Biochemist: The target is the phage gp6-like head-tail connector protein from Emcibacter: MKLELMIPPAAEPLTLAEVKEFLKIDHGDEDSLLSGLIRSGRLACEIFIDRKLVSQHWRCFRNDWGAGSVYLPFSPIRSVEEVAVFRDGDYVPLAAESWLLDLDSFRPRLIGTPGHGWPDPDIPVAGIRISFTAGYGESWNEVPADIRQGLLHWIAAAFQQGEEAVRDRRLAEDLWRPYRRVKL

The starting binder is: SDDEIEIIEVVEVESKKGGKFITSVLYKKDDELKVVIFFSKDGKLYPLSSNDSDSEEESLKDLLS

Folding the sequences together gives this model.
């Protein structure tokens, strides 16, 4: 449904220094472009695999609880900070004991606890707001090495252009492919 | 198709060599997050990378122009 980025990642999954080493650039003339390509590559990778690399905070909005298992839009899920339901003109947080975060299933999900259930929002659209953190961790070294290697190839492809760019782009996607989430 | 595109984030970076811009658009369509990356040269947008979103590319080119 609706998604809001609340806190962007505090760091990128690659350092500028390692990108310059990979491309064999020993000057600063391209630093701004390369820093931008790191950010663009992170976005491209995150979409390709349906995961967040460096931890970042999101809100998602739902209309209903579905069948009672509430699946989150990204992985890995670090934490769920708040589950709120719209009541009387405002989003009211649920008590933490009223829901559980299940990270043991194939897809991260929220489950209502017995005796609490899922209270219905009093508006038909976006009445459920979930605040969560997704990512592998707070810094580049917590991002899987295969993903980071693929990012280097993706940046090389974007930097070089032409026929070599097509091959590097494919290499990046091949390295990322094992991390792709299976969609229902 | 333009009617259901929600832009979430735009990242724009200028190349020092020759006034080229790279524009990355994170967007949502049909409950799916997508990204398209454009290379801008001489006032025209060229796709640099796309995740199976060719029709959205044309719509986003118009919005970015």
């Amino acid at each position: 449904m609706k998604l809001e980025l609340m806190i962007p990642p505090a760091a990128e999954p690659l350092t500028l220094a390692e990108v310059k080493e990979f491309l064999k650039i020993d000057h600063g003339d391209e630093d701004s472009l390369l820093s931008g390509l790191i950010r663009s590559g992170r976005l491209a990778c995150e979409i390709f695999i349906d995961r967040k690399l460096v931890s970042q905070h999101w809100r998602c909005f739902r209309n209903d609880w579905g069948a009672g298992s509430v699946y989150l839009p990204f992985s890995p899920i670090r934490s769920v900070e708040e589950v709120a339901v719209f009541r009387d003109g405002d989003y009211v947080p649920l008590a933490a004991e009223s829901w559980l975060l299940d990270l043991d299933s194939f897809r991260p999900r929220l489950i209502g606890t017995p005796g609490h259930g899922w209270p219905d929002p009093d508006i038909p659209v976006a009445g459920i707001r979930i605040s969560f953190t997704a990512g592998y961790g707070e810094s580049w070294n917590e991002v899987p090495a295969d993903i980071r290697q693929g990012l280097l190839h993706w940046i090389a492809a974007a930097f070089q252009q032409g026929e070599e760019a097509v091959r590097d782009r494919r290499l990046a996607e091949d390295l990322w492919r094992p991390y792709r989430r299976v969609k229902l | 198709s333009d009617d259901e595109i929600e832009i979430i984030e735009v990242v724009e970076v200028e190349s020092k060599k020759g006034g080229k811009f790279i524009t990355s658009v994170l967007y949502k369509k049909d409950d799916e997050l997508k990204v398209v990356i454009f290379f801008s040269k001489d006032g025209k947008l060229y796709p640099l990378s796309s995740n199976d979103s060719d029709s959205e590319e044309e719509s986003l080119k118009d919005l970015l122009s």

Structural biologist: Every structure and outcome here is computed, and none has been confirmed by experiment.

Biochemist: What is the expected effect of the binder swaps L33F+V35Y?

Structural biologist: They are expected to diminish binding greatly. On the binder's third strand, L33 rests against target L3 and F74, and V35 against target L43 and I47. The mutant cannot be placed reliably, perhaps because two rings crowd these greasy surfaces.

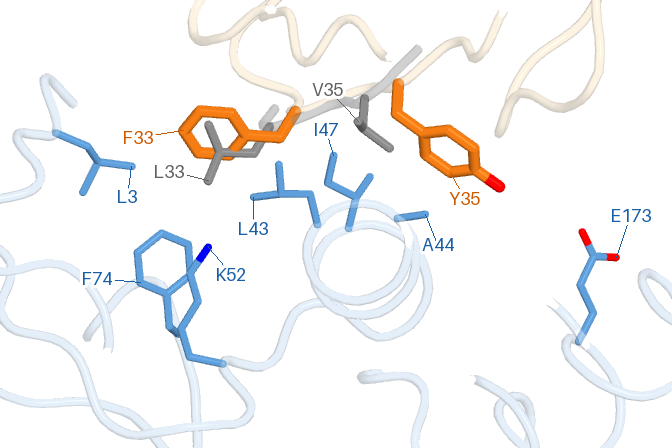
L33F+V35Y near target L3, L43, I47 and F74, with old side chains gray, new ones orange and target residues blue. Only one of the repeated predictions is pictured each time, with dashes for its possible hydrogen bonds; the text follows the consensus of the predictions, so the two can differ.

Biochemist: Could E9W+L33W give a tighter hold?

Structural biologist: No, the predicted hold is far looser. Binder E9, on the first strand, forms a salt bridge with target R39 that tryptophan cannot replace, and position 33 again gains bulk. No trustworthy pose emerges.

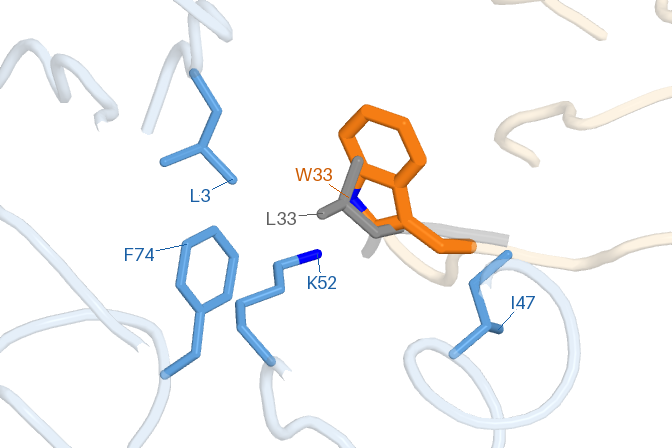
L33W beside target L3, I47 and F74.

Biochemist: Will I8P+D31S let the binder engage more strongly?

Structural biologist: No, much less strongly in the prediction, with an uncertain pose. Binder I8 has no consistent contact and loop residue D31 only grazes target M1, so contacts explain little. Proline lacks a backbone NH and may disrupt the first strand.

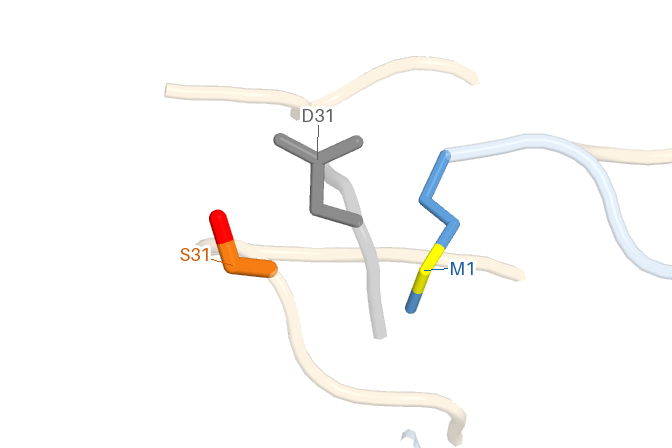
D31S beside target M1.

Biochemist: Is L33F+V35I favourable or unfavourable?

Structural biologist: Predicted unfavourable, again without a dependable pose. The drop is smaller than with L33F+V35Y, suggesting that position 35, facing target L43 and I47, tolerates isoleucine better than tyrosine.

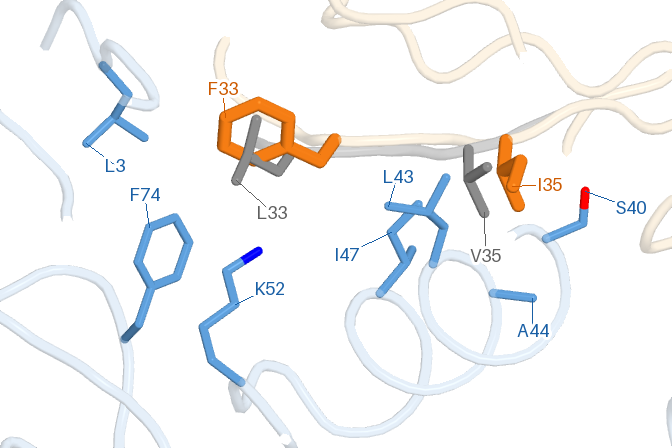
L33F+V35I near target L3, L43, I47 and F74.

Biochemist: Does V10A+V11S make a better binder?

Structural biologist: Yes, a far better one by prediction, and it becomes the incumbent. Binder V11 merely leans on target R39, whereas serine hydrogen-bonds to it, plausibly a better match for a charged group. Binder K20 also gains a salt bridge with target E30. Position 10 has no lasting contact either way, but its contribution cannot be separated.

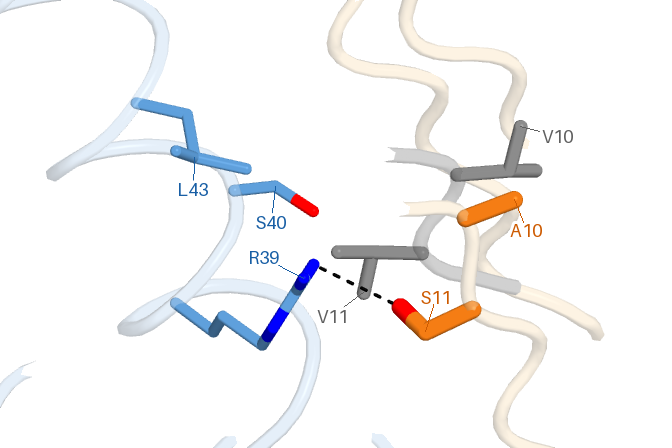
V10A+V11S near target R39, S40 and L43.

Biochemist: What should K16S+L48Y do to binding?

Structural biologist: It is expected to diminish it sharply. In the binder's loop, S16 stays against target D29, and on the fourth strand Y48 keeps leucine's contacts with target W154 and A158. Both add hydrogen bonds to target backbone, but binder K20 loses target E30, and binder K20 and F39 leave target L33. Those losses may outweigh the gains.

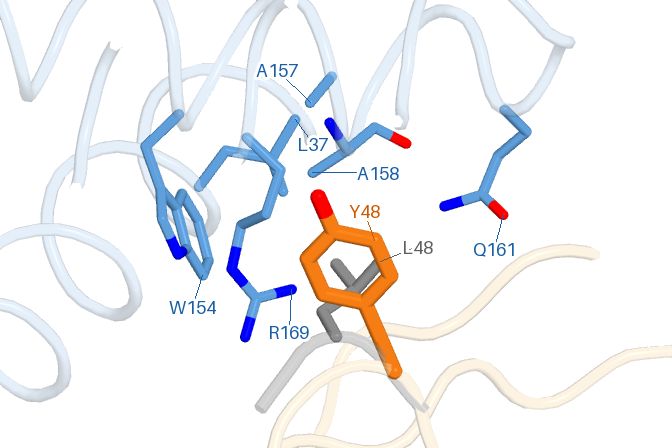
L48Y near target W154, A158 and R169.

Biochemist: Could S15L+L26K+L33Q+F39Y tighten the hold?

Structural biologist: No, it loosens greatly in the model, and the placement is unreliable. Binder S15 has only glancing contacts, but L26 touches target I47, binder L33 meets target L3, W58 and F74, and F39 covers target L33. Making those hydrophobic positions more polar is a plausible cause.

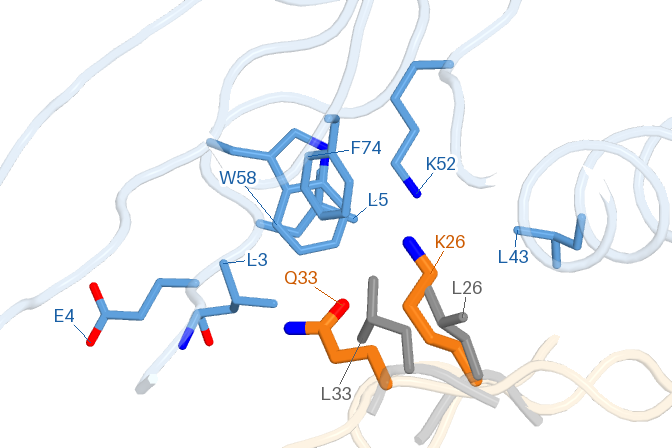
L26K+L33Q laid onto the earlier design's pose, near target L3, L43, W58 and F74.

Biochemist: Will E9Q+L48V strengthen engagement?

Structural biologist: No, predicted engagement is weaker. Neutral Q9 gives up the salt bridge to target R39, and binder S11 and S24 lose their hydrogen bonds to it too. The shorter V48 retains target W154 but misses A158. Either swap could be responsible.

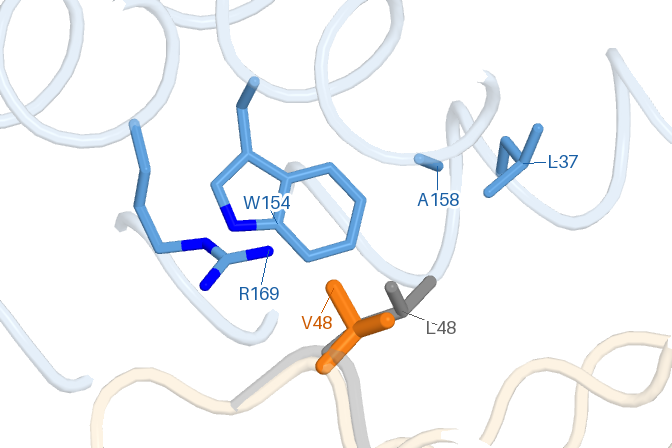
L48V near target W154 and A158.

Biochemist: How does E9N+L26V rate, favourable or unfavourable?

Structural biologist: Strongly unfavourable, as computed, with no credible pose. Asparagine removes the charge paired with target R39, while valine, on the second strand, may be too short to reach target I47.

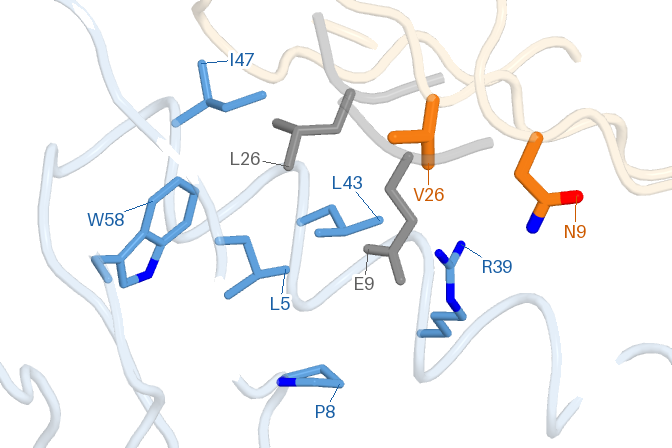
E9N+L26V near target R39, L43 and I47.

Biochemist: Does S11V+K34P improve the binder?

Structural biologist: No, it is predicted to be worse. Restoring V11 removes the hydrogen bond to target R39. Binder K34 only brushes target I47, while P34 meets target A44, I47 and F48 and bonds to W154 through its backbone. The whole pose changes, however, so these are not simple additions.

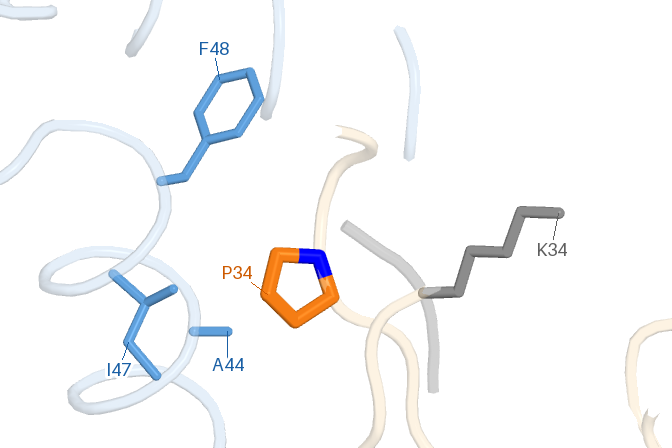
K34P near target A44, I47 and F48, with the old binder laid onto the new pose.

Biochemist: What effect is expected from K17R+S24T?

Structural biologist: Diminished binding is expected. Binder R17 preserves the salt bridge to target D29 but not lysine's close packing. On the second strand, T24 hydrogen-bonds to target S40 instead of R39, possibly a poor trade.

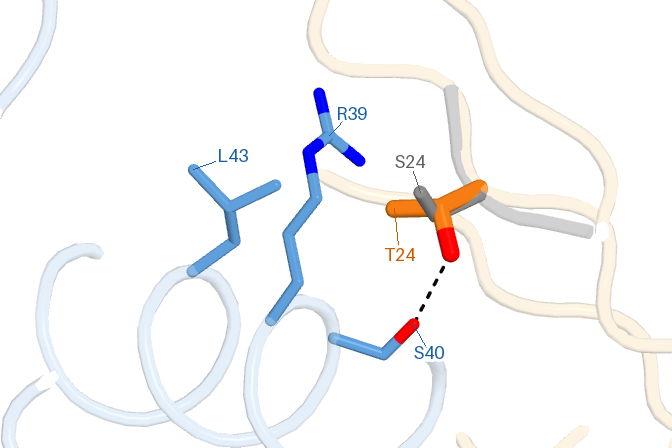
S24T near target R39 and S40.

Biochemist: Could K28R+I37V give a firmer grip?

Structural biologist: No, the modelled grip stays similar, and the incumbent remains. Binder R28 loses lysine's hydrogen bond to the backbone of target M1, and V37 keeps target S40 but loses W154. Those contacts appear dispensable here.

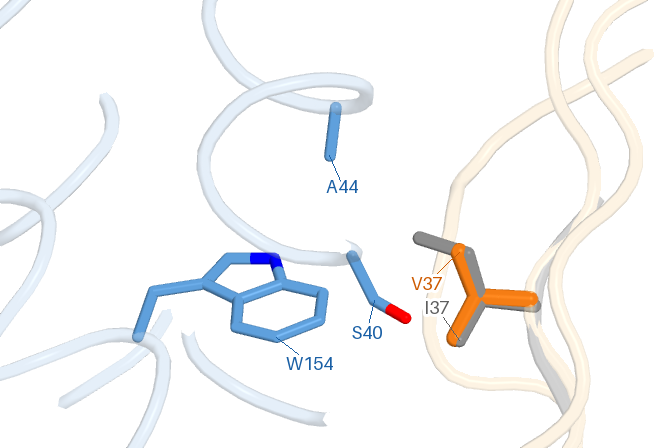
I37V near target S40, A44 and W154.

Biochemist: Will E6D+K17R+L26D+F39M engage the target more strongly?

Structural biologist: No, far less strongly by prediction, with no convincing placement. Binder E6 hardly reaches target L3, and R17 keeps a positive charge. Likelier culprits are a carboxylate where L26 meets target I47, and losing the ring against target L33.

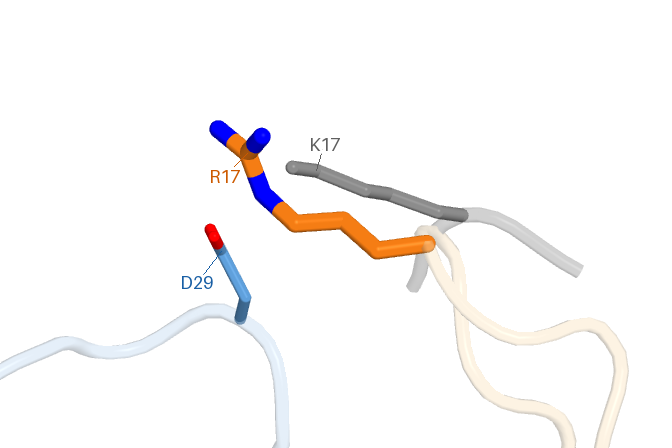
K17R laid onto the earlier design's pose, beside target D29.

Biochemist: Is E6Q+F39V favourable?

Structural biologist: No, it is predicted to be very unfavourable. Binder Q6 skims target L3 as before, but V39 loses phenylalanine's contact with target L33. Binder K20 also leaves target E30 and L33, and binder L48 leaves target W154. The ring may support this whole region.

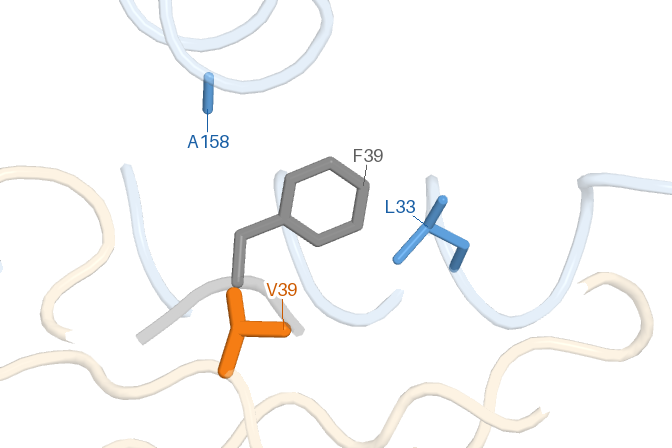
F39V near target L33 and A158.

Biochemist: Does I22L+K28Q make it a better binder?

Structural biologist: Yes, the prediction improves, making this the incumbent. On the second strand, L22 adds target G36 to its contacts with target L33 and L37; leucine may fit better over the space glycine leaves on that helix. Binder Q28 hydrogen-bonds to the backbone of target L3 as well as M1. Either could help, despite lost salt bridges to target D29 and E30.

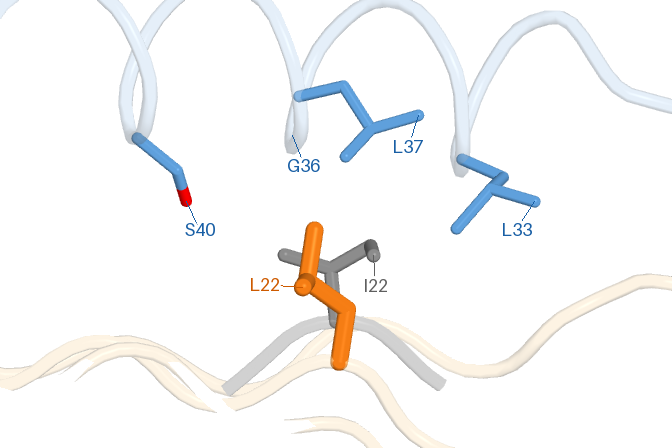
I22L against target L33, G36 and L37.

Biochemist: What do you expect from K17R+G18T+D30G+S55A?

Structural biologist: Enhanced binding is predicted, so this takes over as incumbent. All are in binder loops. Where K17 grazes target E30, R17 bonds to it through its backbone and also reaches the backbone of target F159. The others make no persistent contact. Binder S49 gains target W154 and N51 gains target I47, which L26 releases. K17R also appears in losing mutants, so it cannot take sole credit.

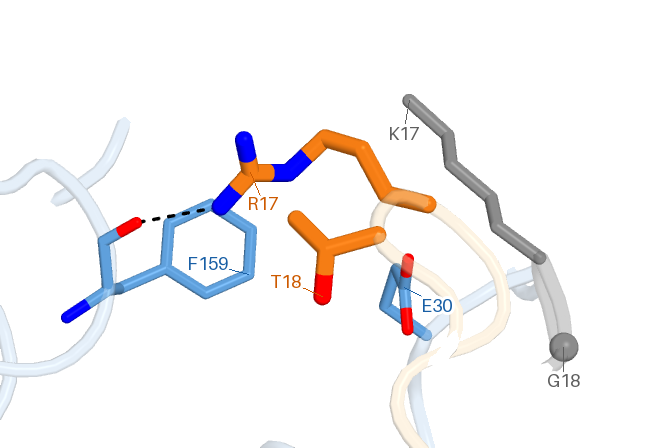
K17R+G18T near target E30 and F159.

Biochemist: Could K16P+R17K+Q28K+L33F tighten the hold?

Structural biologist: No, the computed hold is looser. Binder P16 and K17 lose the backbone hydrogen bonds to target E30, although K17 forms a salt bridge there. The link to target F159 goes, and binder K28 loses target K2 and L3. Binder F33 retains target L3, W58 and F74, so a ring can fit, and the lost hydrogen bonds may matter more.

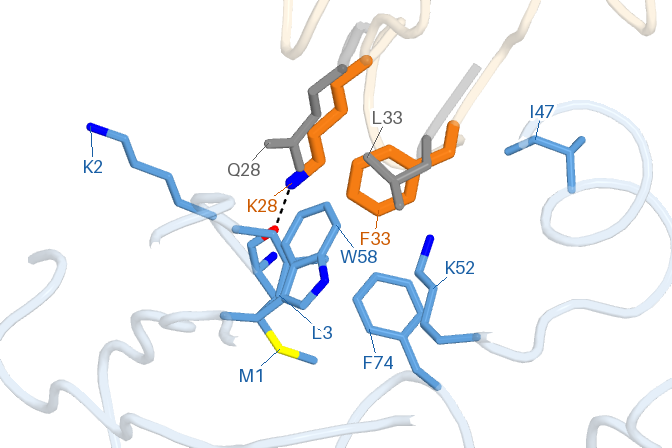
Q28K+L33F near target M1, K2, L3, W58 and F74.

Biochemist: Which design is best overall?

Structural biologist: The incumbent carrying V10A+V11S+K17R+G18T+I22L+K28Q+D30G+S55A, with a confidently modelled interface and far better predicted binding than the start: SDDEIEIIEASEVESKRTGKFLTSVLYQKGDELKVVIFFSKDGKLYPLSSNDSDAEEESLKDLLS

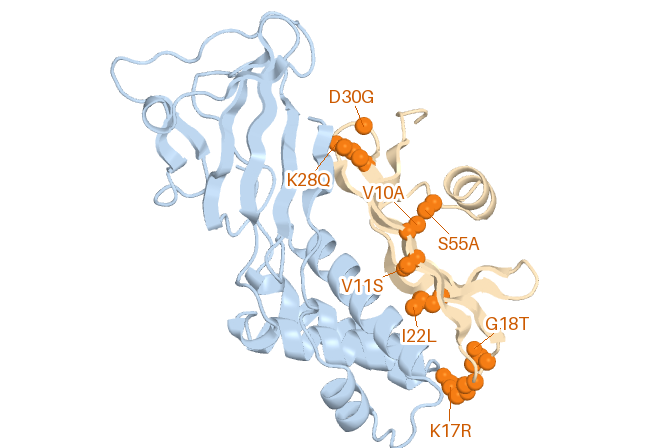
The whole final complex, with the target pale blue, the binder pale orange and side chains that differ from the start as orange spheres.

Biochemist: What does this target want from a binder?

Structural biologist: The predictions favour hydrophobic strands with well-placed polar partners. Binder L22 and F39 cover target L33, binder L33 meets target L3, W58 and F74, V35 meets target I47, and L48 meets target W154 and A158. For hydrogen bonds, they favour a small hydroxyl at binder 11 for target R39, glutamine at 28 for the target's N-terminal backbone, and K16 and R17 near target E30 and F159. Binder E9 is worth keeping, since every mutant replacing it fares worse.

They disfavour tyrosine at binder 35, charge at 26, and replacing L33, F39 or L48. Every mutant introducing proline also loses ground. Since swaps always come in groups, these single-position preferences remain inferences.